The target is a DUF1579 domain-containing protein from Phenylobacterium sp.

Target sequence: MYRPVLAALLPLLAAGAAMSADAPDYSPLQLYEGAWKVVMPTPVGLPLSVGMVNSCGRVGVNFACQQALAGVPGAMTIFLPTAVRGKWRTQIVSGDGLVDGAPGELTIDGPVWTFLSQERTATGVSWTRNVNQFAGADRIHFEVAKSSDGKTWILDVAGDELRVPGP

Starting minibinder sequence: SKIRRFSVRINEANGNALEEGAENGSADALDGLDIVSNSDDPDVTPLELVVVLIVAYKFFKHRMKSDDVFIVIDVTVP

Backbone model:
């Protein structure tokens, strides 16, 4: 009796089980999919509004979101799983198709999404923290802060993202 | 670096750029960058425009992940 046929099927069954049991759960990331109106206050009392469309979905074994701003395609974020639930490694690809910096991190803790990244500048390392706080499925308050030491954070830009029906 | 172009529109505060805009569902609300004014005849001074564009630049730089973002101003007054 020939054992090779059964052994060849075991890898396929294990791969299927891995996709069903060990496959990353990207369902929380799908919440960001869709069309949004971004509204930002300004120091002169004239709010700024920008249209934003997040095209999110599975790409092979990964998850990606392509963001378009004011109808112009921008950066793509590729989400890579980690061993920690609610944590992903993020790789940014710029709108020019270039890999933008070292991988960052996303932590999801209930309605609070915290993106953390760093980049090398001419004067050292700069940290960027983007906190998205969901209020239900259709509203986000976001705050982007910058740091030169990873400890002291200075607010850079903040606003709200309001879901609109898609294009 | 590649030049990015964005048009700027000046709109009245009729809700399209705010919460009502989120409920409106208009696809046209997605293709622009809008400055929202409380006035029927809004005159945005050059200084006010610069301040608004600094905020736009910070947001676009964060989301486009590029240091060479240019905003081409094509102001449309409602």
């Amino acid at each position: 009796m020939y054992r090779p046929v059964l052994a060849a099927l075991l890898p396929l069954l294990a791969a299927g089980a891995a996709m069903s049991a060990d496959a990353p759960d990207y369902s929380p990331l799908q919440l960001y999919e869709g069309a949004w109106k971004v509204v930002m206050p300004t120091p002169v009392g004239l709010p700024l509004s920008v249209g934003m469309v997040n095209s999110c979905g599975r790409v092979g074994v990964n998850f990606a979101c392509q963001q378009a701003l004011a109808g112009v395609p921008g950066a793509m974020t590729i989400f890579l799983p980690t061993a920690v639930r609610g944590k992903w490694r993020t790789q940014i690809v710029s709108g020019d198709g270039l890999v933008d910096g070292a991988p960052g991190e996303l932590t999801i803790d209930g309605p609070v999404w915290t993106f953390l990244s760093q980049e090398r500048t001419a004067t050292g390392v700069s940290w960027t923290r983007n906190v998205n706080q969901f209020a239900g499925a259709d509203r986000i308050h976001f705050e982007v802060a910058k740091s030169s030491d990873g400890k002291t954070w200075i607010l850079d830009v903040a606003g709200d993202e309001l879901r609109v029906p898609g294009p | 670096s590649k030049i990015r172009r964005f048009s700027v529109r000046i709109n009245e505060a009729n809700g399209n750029a705010l919460e009502e805009g989120a409920e409106n569902g208009s696809a046209d609300a997605l293709d622009g960058l809008d400055i929202v004014s409380n006035s029927d005849d809004p005159d945005v001074t050059p200084l006010e425009l610069v301040v608004v564009l600094i905020v736009a630049y910070k947001f676009f730089k964060h989301r486009m992940k590029s240091d060479d973002v240019f905003i081409v101003i094509d102001v449309t007054v409602p």

All structures and binding changes described here are computational predictions, not experimental observations.

## Mutant 1: D34N, V51W, M64L

Binder D34 forms a backbone hydrogen bond with target S49. On binder helix 3, V51 packs against target P43 and V44, and M64 against target L69 and G74.

Predicted affinity falls, and the starting design remains the parent. No reliable binding mode emerges. Tryptophan may be too bulky for the valine's site, but any of the three substitutions could contribute.

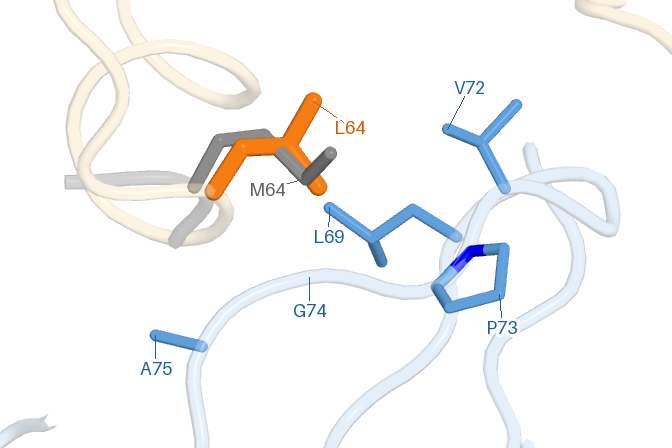
M64L near target L69, V72 and G74, with the old side chain gray, the new one orange and target residues blue. Dashes in these pictures mark polar contacts in a single prediction; some don't hold up in repeat predictions, and the text doesn't count them.

## Mutant 2: A17E, G32D

Binder A17, in helix 1, has no persistent target contact. G32, in helix 2, makes a backbone hydrogen bond with target G51.

The pair is predicted to be neutral and is not kept. E17 makes no lasting contact either, and D32 preserves the bond, presumably because it needs only main-chain atoms.

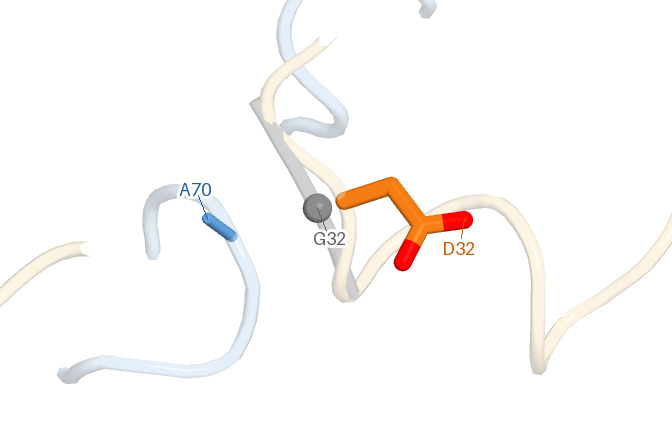
G32D beside target A70.

## Mutant 3: V52W, R63F

Both positions lie on binder helix 3. V52 contacts target T42 and L48. R63 hydrogen-bonds to target Y32, forms a salt bridge with E161 and lies against Q67 and L69.

This mutant is predicted to bind more weakly and is discarded. Its placement is uncertain. Phenylalanine cannot replace arginine's polar bonds, and tryptophan may crowd position 52.

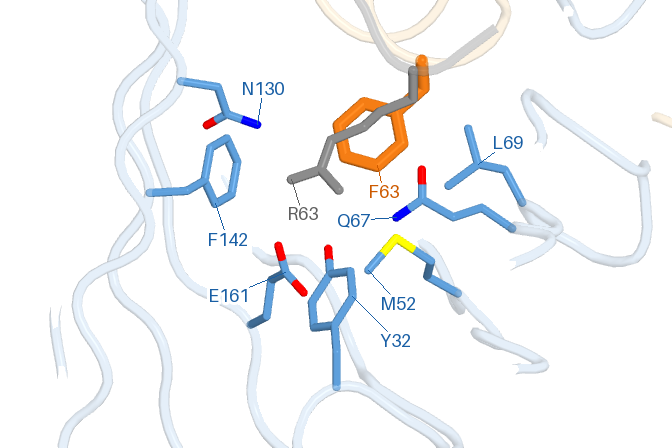
R63F among target Y32, Q67, L69 and E161.

## Mutant 4: V51N, A56M

On helix 3, binder V51 rests on target P43 and V44, while A56 grazes target L48.

The substitutions are expected to reduce affinity, so the parent stands. No convincing complex is modelled. Asparagine is a poor partner for a nonpolar patch, and methionine may need more room than position 56 offers.

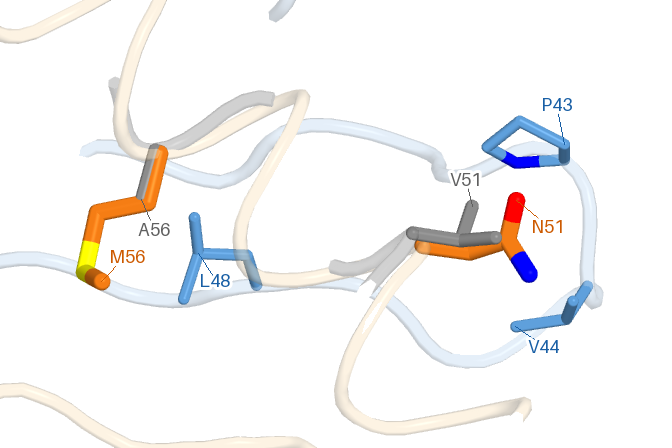
V51N and A56M with target P43, V44 and L48.

## Mutant 5: L18M, E48L, R63M

Binder L18, in helix 1, brushes target V39 and L162. E48, in helix 3, lies against target V44 and L46, and R63 bonds with target Y32 and E161.

The combination is predicted to be deleterious and is dropped. The binder's position is unresolved. Losing the arginine is a plausible cause, shared with mutant 3, although neither mutant tests it alone.

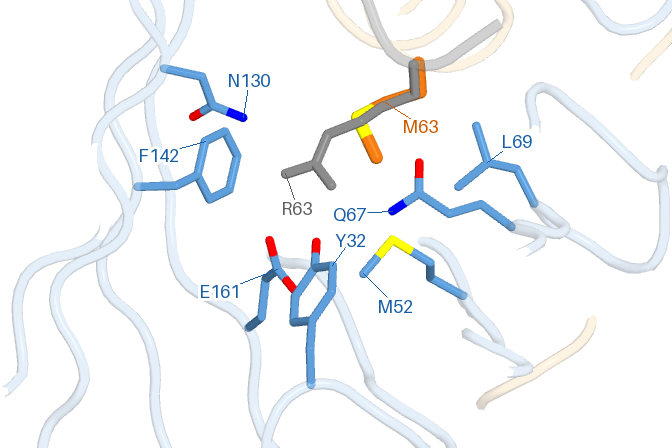
R63M surrounded by target Y32, Q67, L69 and E161.

## Mutant 6: L18F, L33F

Binder L18 is only marginally in contact, whereas the loop residue L33 sits on target L48 and V50.

Predicted affinity holds steady, and the parent is retained. F18 has no regular partner, while F33 additionally reaches target M40 and L69. Binder R4, however, loses its bonds to target P73 and D96, which may offset the extra packing.

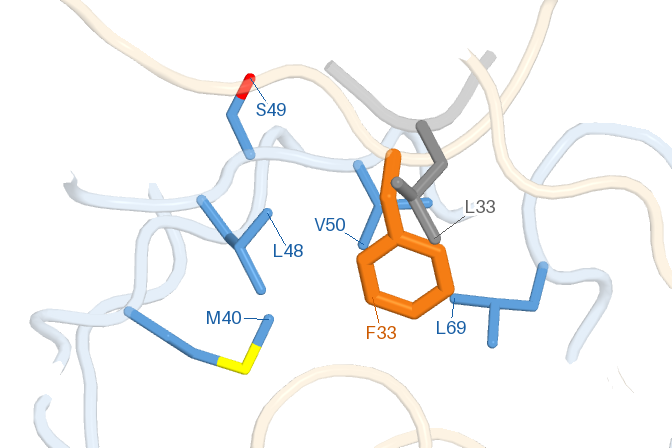
L33F against target M40, L48, V50 and L69.

## Mutant 7: L18K, L33R, K58Q

Binder L18 and L33 face nonpolar target residues, as above. K58, on helix 3, forms a salt bridge with target D156.

These changes are predicted to destabilize the complex and are not adopted. No trustworthy arrangement is found. Likely liabilities include placing a charge against target L48 and V50 and removing the charge that pairs with D156.

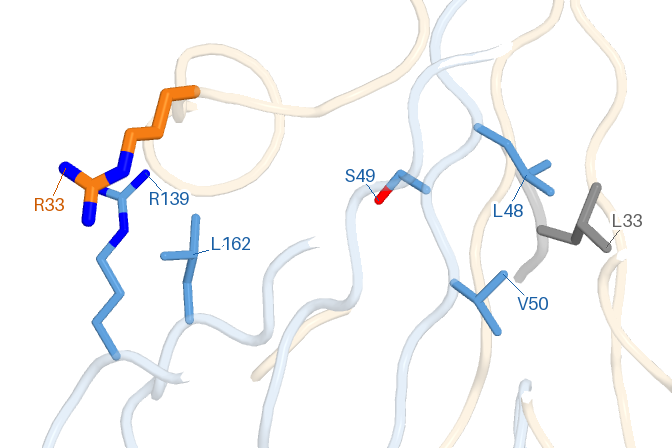
L33R near target L48, S49 and V50, with the mutant overlaid on the parent's pose.

## Mutant 8: R4W, F6N

In binder strand 1, R4 hydrogen-bonds to the backbone of target P73, touches G95 and forms a salt bridge with D96. F6 contacts target A70 and V72.

Little change in affinity is predicted, and the parent stays. W4 leans on target V72, while N6 scarcely reaches A70. Either the original contacts matter little or tryptophan compensates for them.

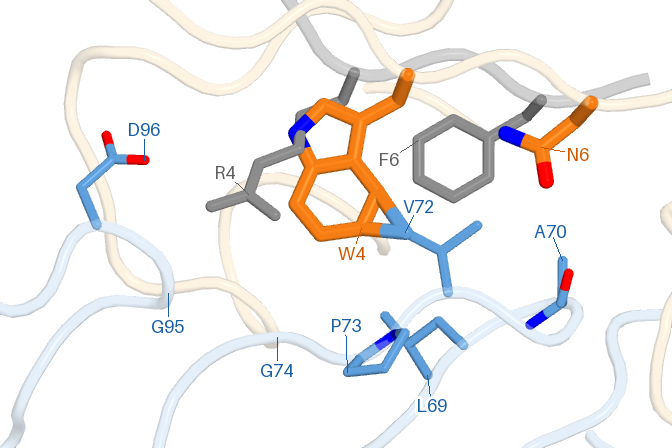
R4W and F6N near target A70, V72, P73 and D96.

## Mutant 9: R4Q, G32S

Binder R4 engages target P73, G95 and D96, and G32 bonds to target G51 through its backbone.

The mutant is predicted to bind about as tightly as the parent and is set aside. S32 keeps the backbone bond, but Q4 has no stable contact. This suggests that R4's salt bridge is dispensable.

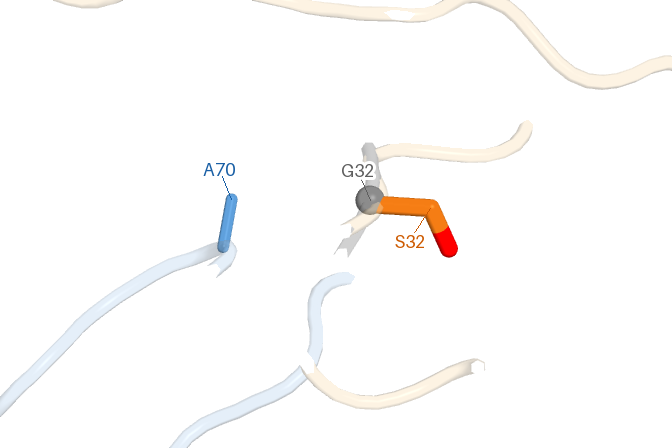
G32S next to target A70.

## Mutant 10: P42D, V52I, H62N

Binder P42 is a loop residue without a consistent target partner. On helix 3, V52 touches target T42 and L48, while H62 hydrogen-bonds to target N130 and packs against N130 and V144.

Predicted affinity rises, and this mutant becomes the parent. I52 extends its contacts to target V44 and L46. N62 retains the hydrogen bond and the V144 contact, and D42 stays unengaged. Isoleucine's extra carbon probably fills the hydrophobic site better, though its effect is not isolated.

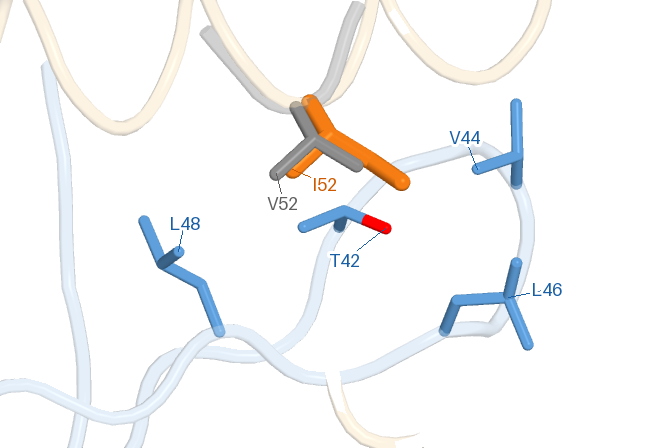
V52I with target T42, V44, L46 and L48.

## Mutant 11: F6Y, I71V

In the new parent, binder F6 lies against target L69, A70 and V72. I71, in strand 2, makes no sustained target contact.

The pair is expected to enhance affinity greatly, and both substitutions are carried forward. Neither new residue keeps contact with the target. Instead, the binder shifts: G32 and L33 let go of target G51, L48 and V50, while binder V55 and I73 meet target L48, and binder V72 meets target A70.

Binder strand 2 now pairs with the target, with backbone bonds from D74 to target S49 and from T76 to target P47. This rearrangement may underlie the gain, but the contacts do not show how the substitutions cause it.

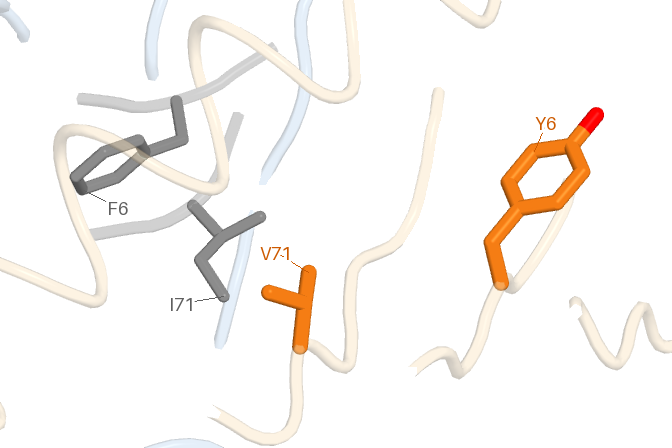
F6Y and I71V, with the old binder superimposed on the new pose and no target residue near enough to draw.

## Mutant 12: V44R, N62L, V75A

Binder V44, in a loop, skims target L46, and V75, in strand 2, lightly touches target L46, P47 and L48. N62 hydrogen-bonds to target N130 and contacts V144.

Predicted affinity falls sharply, leaving mutant 11 as the parent. No dependable pose is obtained. Leucine cannot make the side-chain hydrogen bond that histidine and asparagine both supply, and replacing the valines may also disturb the binder's own packing.

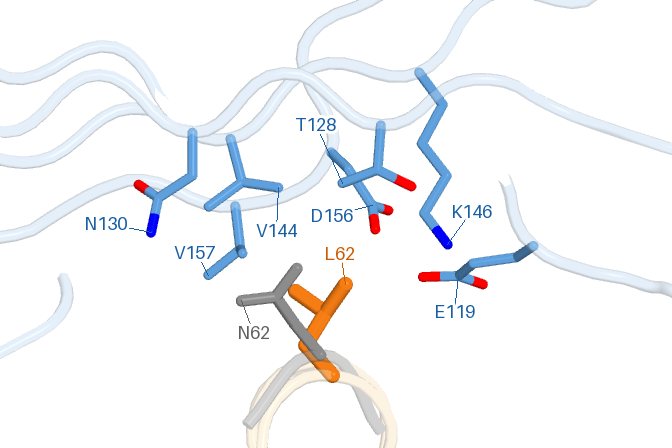
N62L near target T128, N130 and V144.

## Mutant 13: E48D, A56G

On helix 3, binder E48 contacts target V44, and A56 just reaches target L48.

The effect is predicted to be neutral, so neither substitution is kept. Both smaller residues preserve those contacts, although packing of binder I52 on target L48 and binder T76 on target P47 is lost. Modest trimming here seems tolerable.

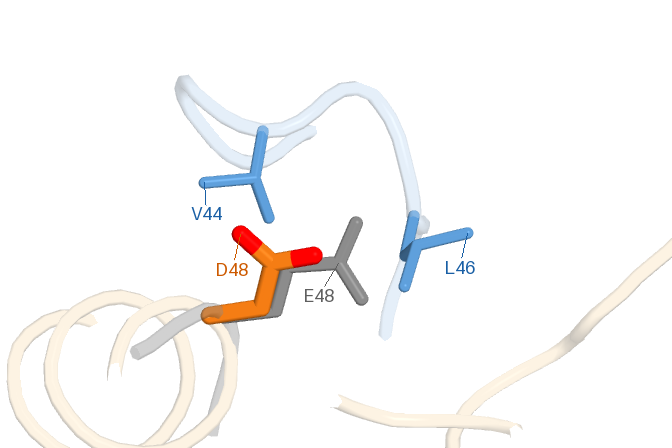
E48D beside target V44 and L46.

## Mutant 14: E48D, I73A, V75N

Binder E48 rests against target V44. In strand 2, I73 packs against target L48, and V75 grazes target L46, P47 and L48.

The mutant is predicted to bind far more weakly and is discarded. D48 still touches target V44, but A73 and N75 disengage. The binder shifts, strand 2 loses its backbone bonds to target S49 and P47, and binder L33 returns to target L48 and V50. Since mutant 13 tolerates E48D, the loss of hydrophobic side chains from the strand is the likelier cause.

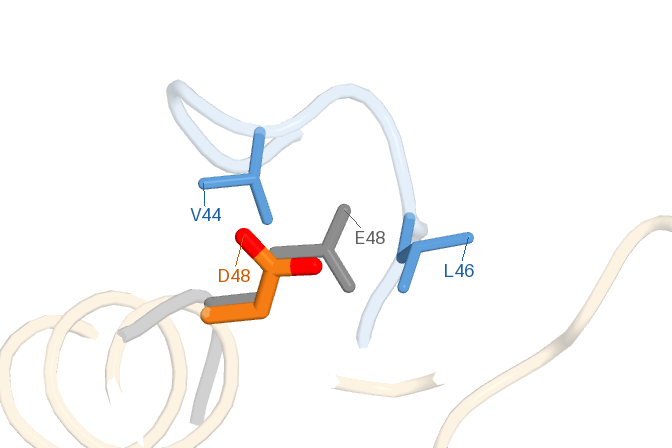
E48D shown with target V44 and L46.

## Mutant 15: F59Y, K65R

Binder F59, on helix 3, sits among target V38, M40, V50, L69 and F142. K65, in the following loop, contacts target A75 and I92.

Predicted affinity is essentially unchanged, and the parent is kept. Y59 retains the same neighbors. R65 adds a salt bridge to target D100 and a hydrogen bond to S117, but binder R63 loses its bond to target Y32, perhaps cancelling the benefit.

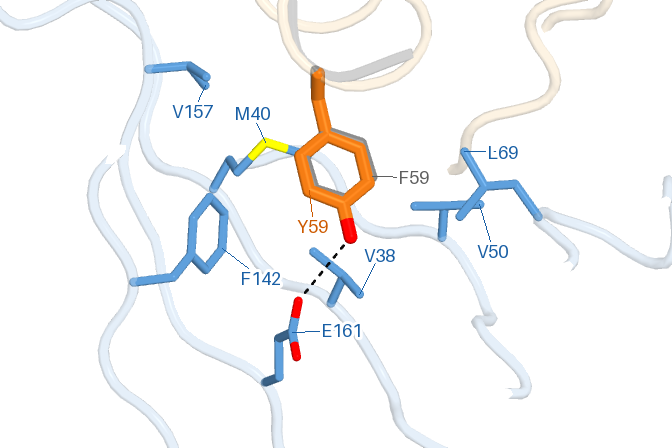
F59Y among target V38, M40, V50, L69 and F142.

## What the predictions favor

The best design is mutant 11, which carries F6Y, P42D, V52I, H62N and I71V and is predicted to bind far more tightly than the starting design.

Final sequence: SKIRRYSVRINEANGNALEEGAENGSADALDGLDIVSNSDDDDVTPLELVVILIVAYKFFKNRMKSDDVFVVIDVTVP

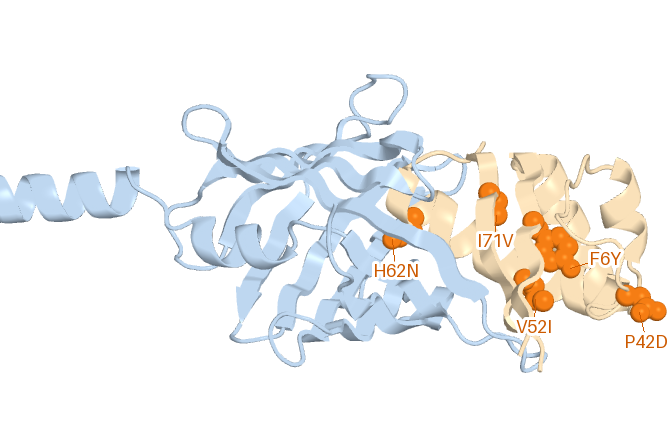
The final complex, with the target pale blue, the binder pale orange and the substituted side chains as orange spheres.

The predictions favor a hydrophobic face on binder helix 3. Aliphatic residues at 51, 52 and 55 cover the target's T42 to L48 region, an aromatic ring at 59 sits among target V38, M40, V50, L69 and F142, and binder F60 and M64 cover target L69.

Polar partners flank this face: a positive charge at binder 58 for target D156, a hydrogen-bonding side chain at 62 for target N130, and arginine at 63 for target Y32 and E161. Alongside, binder strand 2 pairs with the backbone of target P47 and S49, apparently supported by hydrophobic residues at 73 and 75.

The predictions argue against tryptophan at binder 51 or 52, asparagine at 51, removing the charge at 58, nonpolar residues at 62 or 63, and stripping the hydrophobic side chains from strand 2. Each of these appears only in combination with other substitutions, so the individual preferences remain inferences.